# Designing a nanobody against MutS

The target is the DNA mismatch repair protein MutS from Oscillospiraceae, possibly a single domain of it.

Target sequence: MKITRKSSSTLSVDIHGMREREAKFRLESLIENGSADITRLEIIHGFNGGTVLQSLVRSGLEAKRIKEIRPGDNSGQTIIILKQGEK

Starting nanobody, numbered sequentially along the chain: QVQLQESGGGLVQAGGSLRLSCAASGRDASRFSMGWFRQAPGKEREFVAAILRKSGRLYDADSVKGRFAISRDNAKNTVYLQMNSLKPEDTAVYYCAALQMRRYGDGIIDEFYWGQGTQVTVSS

Folding the sequences together gives this model.
């Protein structure tokens, strides 16, 4: 999993090519245990493994901090908005 | 800093069971999500199972679903891997892992601390 900071509140997270169960674990750990200052995740999941990672990110993540999930600029990207100032 | 001590590996016949243990010690040992990976000869290290630090949510790879169960004793900072219905294909070195998220400048690093590994050998 490759993480790049885009701004004070935004991370870019590349899970392209990961197995779904590991990706779920590491993403939910990032959301649950990561910095409270981060309110936006730009997830790069691609299409090379079919839609498994896209479906995980768009409908399979289980974390209380998630406020909203939006499609990204293309089918290989999804945007996660996190609740501000919490866990 | 965290130190990981694995135990419980060994030789077992197919259909048998083993229980692996991983004790975490050192500074902030209770602050990590914990898991198990394995590596068979000539193969890449693969994810097996994990448990989240706060929520305790459980994860397992499809290859072990229904056969392996991860659990945690928070008082001892120890995670366990119960392995049932073992197959020769489960033969590998099993590594305990602690997931660290570390700030570095403007970035965040997502990386594992690894144990030394414990051998599991399943004979037919």
């Amino acid at each position: 999993m490759k993480i790049t900071r885009k701004s004070s509140s935004t991370l870019s997270v590349d899970i392209h090519g990961m197995r779904e169960r590991e990706a779920k674990f590491r993403l939910e750990s990032l959301i649950e245990n990561g910095s409270a200052d981060i309110t936006r995740l730009e997830i790069i999941h691609g299409f090379n493994g079919g839609t498994v990672l896209q479906s995980l990110v768009r409908s399979g993540l289980e974390a209380k901090r998630i406020k909203e999930i939006r499609p990204g600029d293309n089918s290989g990207q999804t945007i996660i908005i996190l609740k501000q100032g919490e866990k | 800093q965290v130190q990981l001590q694995e135990s419980g590996g060994g030789l077992v016949q197919a259909g048998g069971s083993l229980r692996l243990s991983c004790a975490a010690s050192g500074r902030d040992a209770s602050r990590f999500s914990m898991g198990w990976f394995r590596q068979a000869p000539g193969k890449e290290r693969e994810f097996v199972a994990a448990i989240l630090r706060k929520s305790g949510r459980l994860y397992d790879a499809d290859s072990v679903k229904g056969r392996f169960a991860i659990s945690r004793d928070n008082a001892k900072n120890t995670v366990y891997l119960q392995m049932n219905s073992l197959k020769p294909e489960d033969t590998a070195v099993y590594y305990c892992a602690a997931l660290q998220m570390r700030r570095y400048g403007d970035g965040i690093i997502d990386e594992f601390y690894w144990g030394q590994g414990t051998q599991v050998t399943v004979s037919s």

All structures and outcomes here are computational predictions, not assay results.

## Design 1

Q: Binder D110 touches target M1 and salt-bridges target R26. Imagine changing only D110->E. How would affinity compare?

A: Predicted affinity is higher, and this becomes the working design. E110 keeps the same partners, so the contacts leave the gain unexplained, though extra length may ease the pairing.

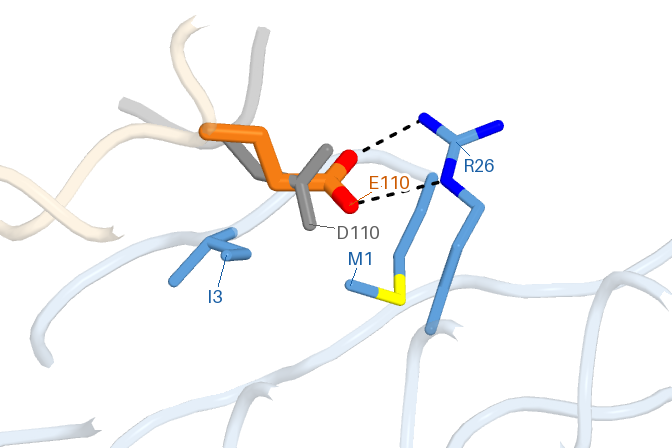
D110->E, with the old side chain gray, the new orange, and target M1, I3 and R26 blue. In every panel, a dashed line is a polar contact in that particular model; the text follows the consensus of the predictions, so the two can differ.

## Design 2

Q: Binder L99 rests against target F25, and E110 meets target M1 and R26. Is L99->W with E110->G a downgrade?

A: Yes, a large predicted downgrade. No reliable complex emerges. Crowding by tryptophan and removal of the salt bridge are both plausible causes.

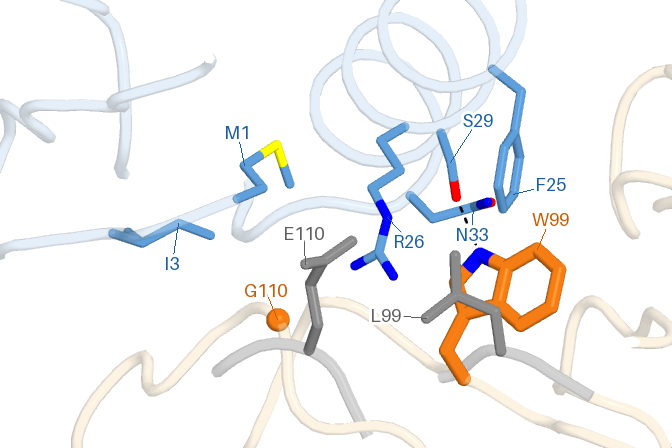
L99->W and E110->G near target M1, F25 and R26.

## Design 3

Q: Binder M101 touches target S29, L30 and N33, while D106 makes a backbone hydrogen bond to target R5. Do M101->T and D106->W favor complex formation?

A: Predicted formation is essentially unaffected, so the working design stays. Threonine retains only target L30, while tryptophan keeps the bond and leans on target R5 and S7. Loss and gain may cancel.

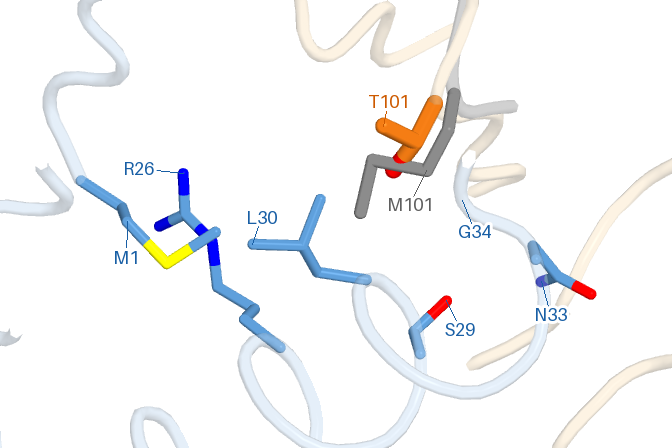
M101->T near target S29, L30 and N33.

## Design 4

Q: Does L99->R, replacing the leucine against target F25, cost any binding?

A: Yes, the predicted loss is large. Arginine leaves F25 and hydrogen-bonds to target S29. This lone swap suggests that a long, charged side chain poorly replaces a compact, nonpolar one beside the ring.

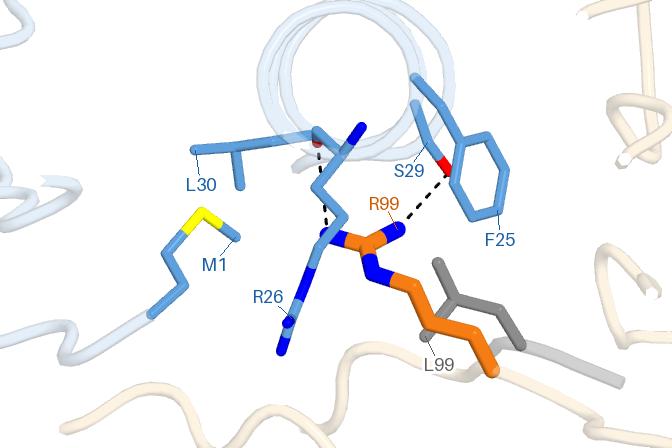
L99->R near target F25 and S29.

## Design 5

Q: Binder L52 and L99 both touch target F25, and L52 also meets target S29. How would affinity compare after L52->F and L99->Y?

A: Predicted affinity is far lower, with no dependable placement of the binder. The space around F25 may be too tight for one or both added rings.

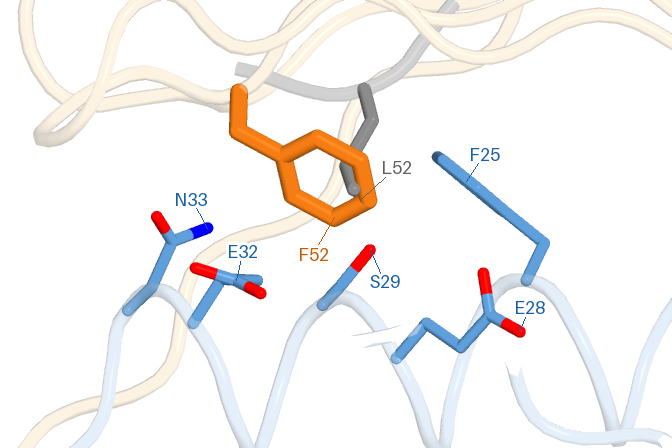
L52->F near target F25, E28 and S29.

## Design 6

Q: Binder S33 touches target F25 and hydrogen-bonds to target S29 and N33. Binder R53 also bonds to N33. Is S33->F with R53->N a step down?

A: Yes, a large one in the prediction. Phenylalanine touches F25 but cannot make serine's bonds, and asparagine finds no steady partner. Losing polar contacts at either position could be responsible.

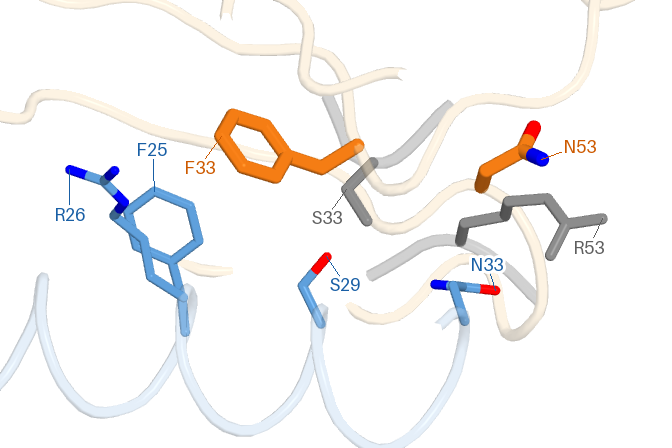
S33->F and R53->N near target F25, S29 and N33.

## Design 7

Q: Binder A50 touches target F25. Binder R103 hydrogen-bonds to target S35 and salt-bridges target D37. Do A50->S and R103->K favor the complex?

A: The modelled complex is disfavored. Serine still meets F25, and lysine keeps the bridge but loses S35. A hydroxyl may suit the nonpolar contact poorly, though neither swap is isolated.

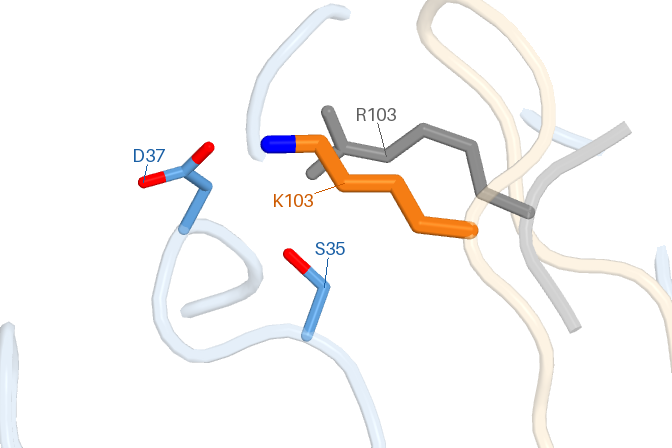
R103->K near target S35 and D37.

## Design 8

Q: Binder S55 grazes target E32, and E110 meets target M1 and R26. Do S55->R and E110->R cost binding?

A: Yes, predicted binding falls. Binder R55 only grazes E32, R110 has no stable partner, and L52 and L99 leave target F25. Repulsion between R110 and target R26 may contribute.

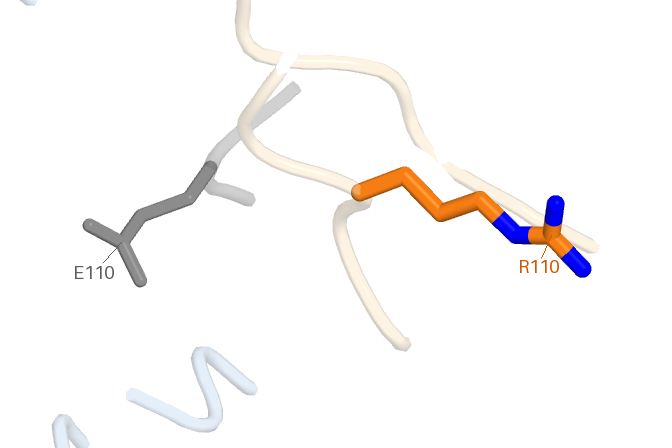
E110->R, with the old binder laid onto the new pose and no target residue close enough to draw.

## Design 9

Q: Binder R53 hydrogen-bonds to target N33, and E110 pairs with target R26. Where would R53->D and E110->W leave affinity?

A: Far lower, by prediction. Aspartate hardly reaches N33, while tryptophan covers target M1, I3, S29 and L30. The added surface apparently cannot repay the lost polar interactions.

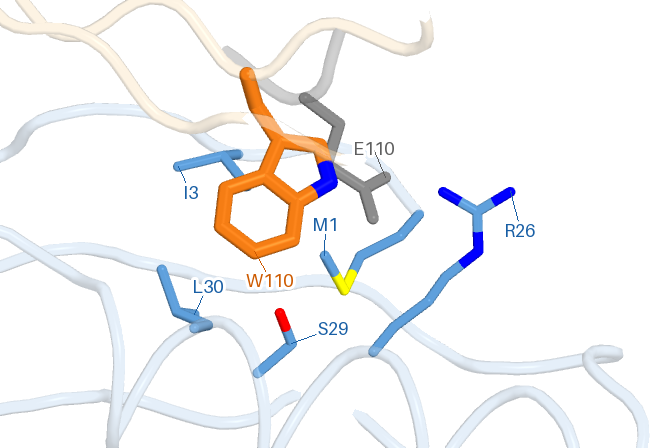
E110->W near target M1, I3, R26 and L30.

## Design 10

Q: Binder G107 skims target R5, and E110 bridges to target R26. Should G107->D with E110->Y count as a downgrade?

A: Yes, a predicted downgrade. Aspartate also only skims R5, and tyrosine lies against target M1, I3 and L30. The missing salt bridge is again a likely contributor.

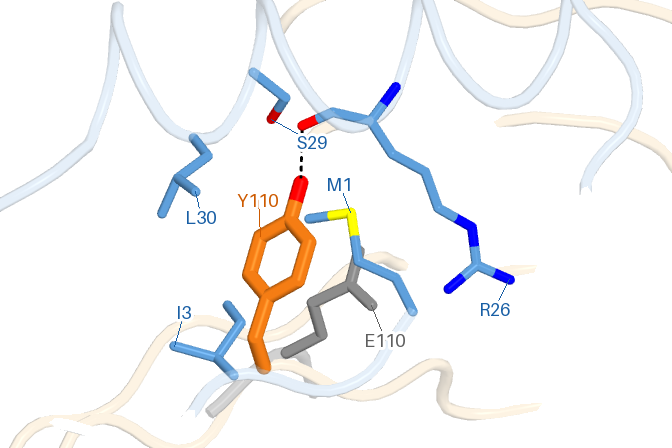
E110->Y near target M1, I3, R26 and L30.

## Design 11

Q: Binder M101 touches target S29, L30 and N33, while binder E111 has no steady target partner. Do M101->F and E111->Q favor association?

A: Predicted association is favored, and both swaps enter the working design. Phenylalanine spans target M1, I3, S29, L30 and G34, while glutamine stays unengaged. The ring probably covers this largely nonpolar patch better, although removing a charge could also help.

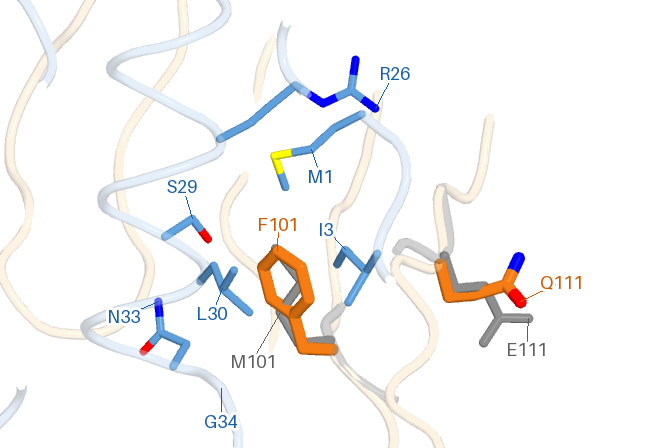
M101->F and E111->Q, with target M1, I3, L30 and G34.

## Design 12

Q: Binder S33 now touches target F25 and bonds to target S29. Binder I108 meets target L11 and S35. Is there a binding cost to S33->D and I108->F?

A: No, predicted binding improves, and both carry forward. Aspartate hydrogen-bonds to target S29 and N33, and phenylalanine contacts target I3, R5, L11 and L30. Better polar pairing, wider nonpolar coverage or both may explain it.

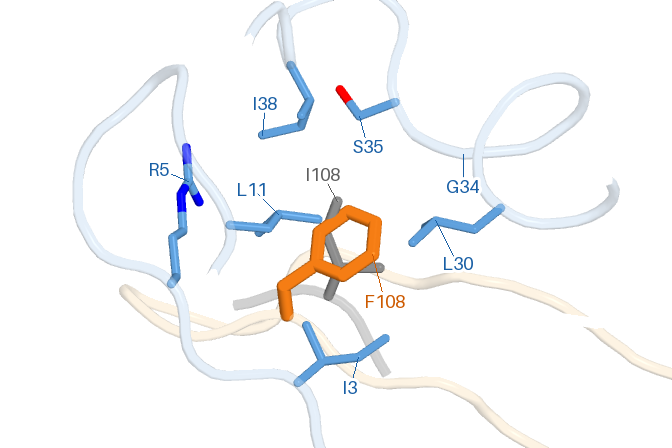
I108->F near target I3, R5, L11 and L30.

## Design 13

Q: Binder G105 brushes target R5, and F112 lies against target R26. How would a version with G105->V and F112->P compare?

A: Its predicted affinity is far lower. Valine holds no steady contact, and proline scarcely reaches R26. Besides removing a ring, the swaps restrict the backbone and may distort the binder's CDR3 loop.

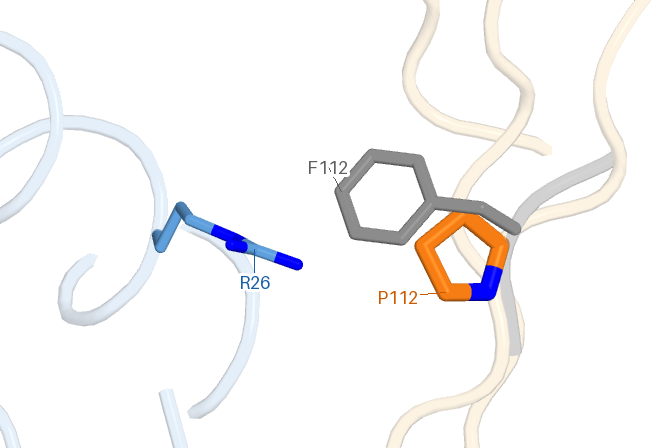
F112->P near target R26.

## Design 14

Q: Binder L99 touches target F25, and D106 grazes target R5. Is L99->V with D106->Q a downgrade?

A: No, it is a predicted lateral move, and neither swap is kept. Valine lightly touches target F25 and S29, and glutamine grazes R5. Position 99 seems to tolerate a smaller aliphatic side chain.

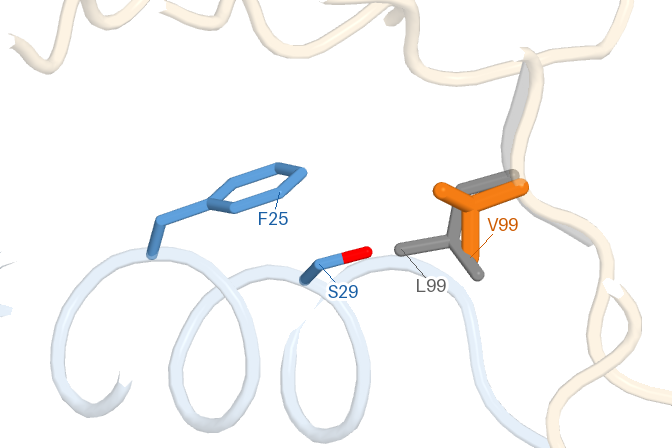
L99->V near target F25 and S29.

## Design 15

Q: Binder R57 salt-bridges target E28 and bonds to the backbone of target E62. Binder F108 contacts target I3, R5, L11 and L30. Do R57->P and F108->Y favor the complex?

A: Predicted formation is about the same, so the working design stands. Proline loses arginine's contacts, while tyrosine trades R5 for target S35, bonding to its backbone. Either the effects offset or those arginine contacts matter little.

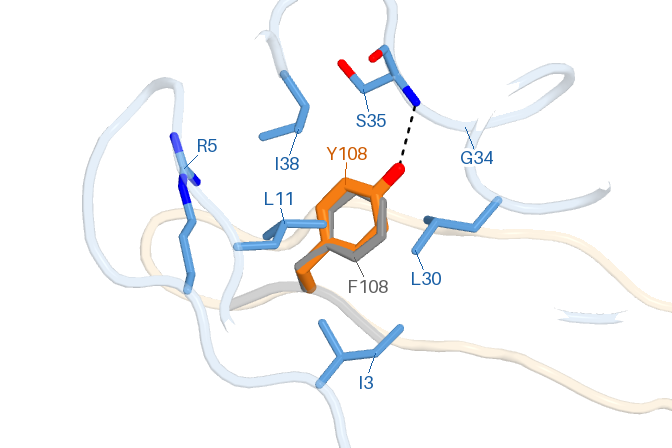
F108->Y near target I3, L11, L30 and S35.

## Design 16

Q: Binder Y59 rests on target K24, F25 and E28, hydrogen-bonding to the last. Does Y59->D cost anything?

A: Yes, predicted binding drops. Aspartate gains a salt bridge to target R21 but sits near the like-charged E28. Repulsion and the missing ring probably outweigh the new bridge.

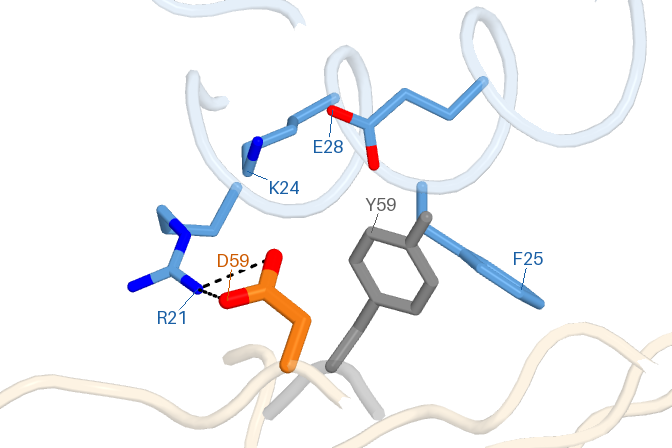
Y59->D near target R21, K24, F25 and E28.

## Design 17

Q: Binder L52 touches target F25, E28, S29 and E32, and Y59 touches target K24, F25 and E28. How would affinity compare with L52->Y and Y59->K?

A: Computed affinity is far lower, and the complex is too uncertain to assign contacts. Extra bulk at 52, the lost ring at 59 or both may spoil the fit.

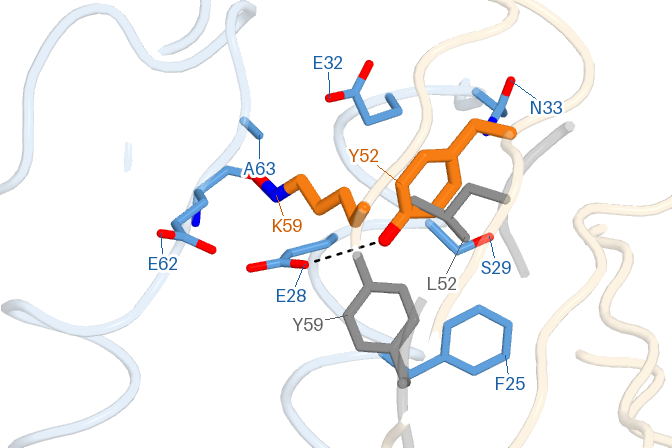
L52->Y and Y59->K near target F25, E28, S29 and E32.

## Design 18

Q: Binder R103 meets target S35 and D37 but sits near the positive target R5, which binder D106 grazes. Is R103->T with D106->R a step down?

A: No, the prediction is roughly level, and neither is adopted. Both new residues only brush R5. The bridge to D37 may be dispensable, or its loss offset by less repulsion at 103.

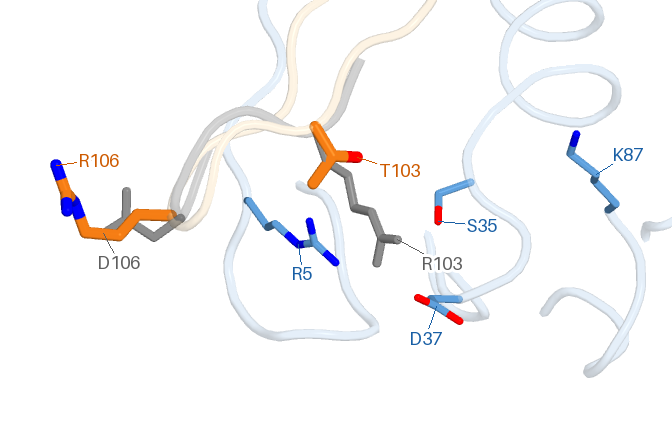
R103->T and D106->R near target R5, S35 and D37.

## What the predictions favor

The best is design 12, carrying S33->D, M101->F, I108->F, D110->E and E111->Q. Its predicted binding is far better than the starting nanobody's.

Final sequence: QVQLQESGGGLVQAGGSLRLSCAASGRDASRFDMGWFRQAPGKEREFVAAILRKSGRLYDADSVKGRFAISRDNAKNTVYLQMNSLKPEDTAVYYCAALQFRRYGDGFIEQFYWGQGTQVTVSS

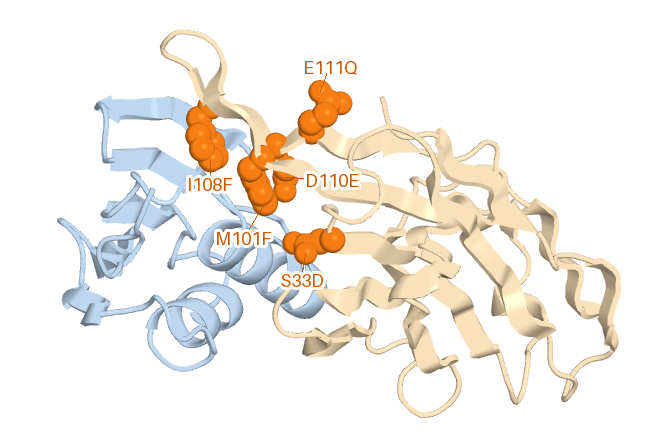
The final complex, with the target pale blue, the binder pale orange and changed side chains as orange spheres.

The predictions favor a snug, largely nonpolar surround for F25 on the target's helix: binder F47, A50, L52, an aromatic Y59, and leucine or valine at 99. They also favor rings at binder 101 and 108, over target M1, I3, L11 and L30, and a small hydrogen-bonding residue at binder 33, facing target S29 and N33. The gains at these positions come from paired swaps, so individual credit is uncertain.

Target R26 appears best served by binder E110 for charge pairing, with F112 alongside. The salt bridges from binder 57 and 103 look more negotiable.

The predictions argue against arginine at binder 99 and aspartate at 59. On the weaker evidence of paired swaps, they also discourage rings at 33, 52 or 99, losing the acid at 110, and combining valine at 105 with proline at 112.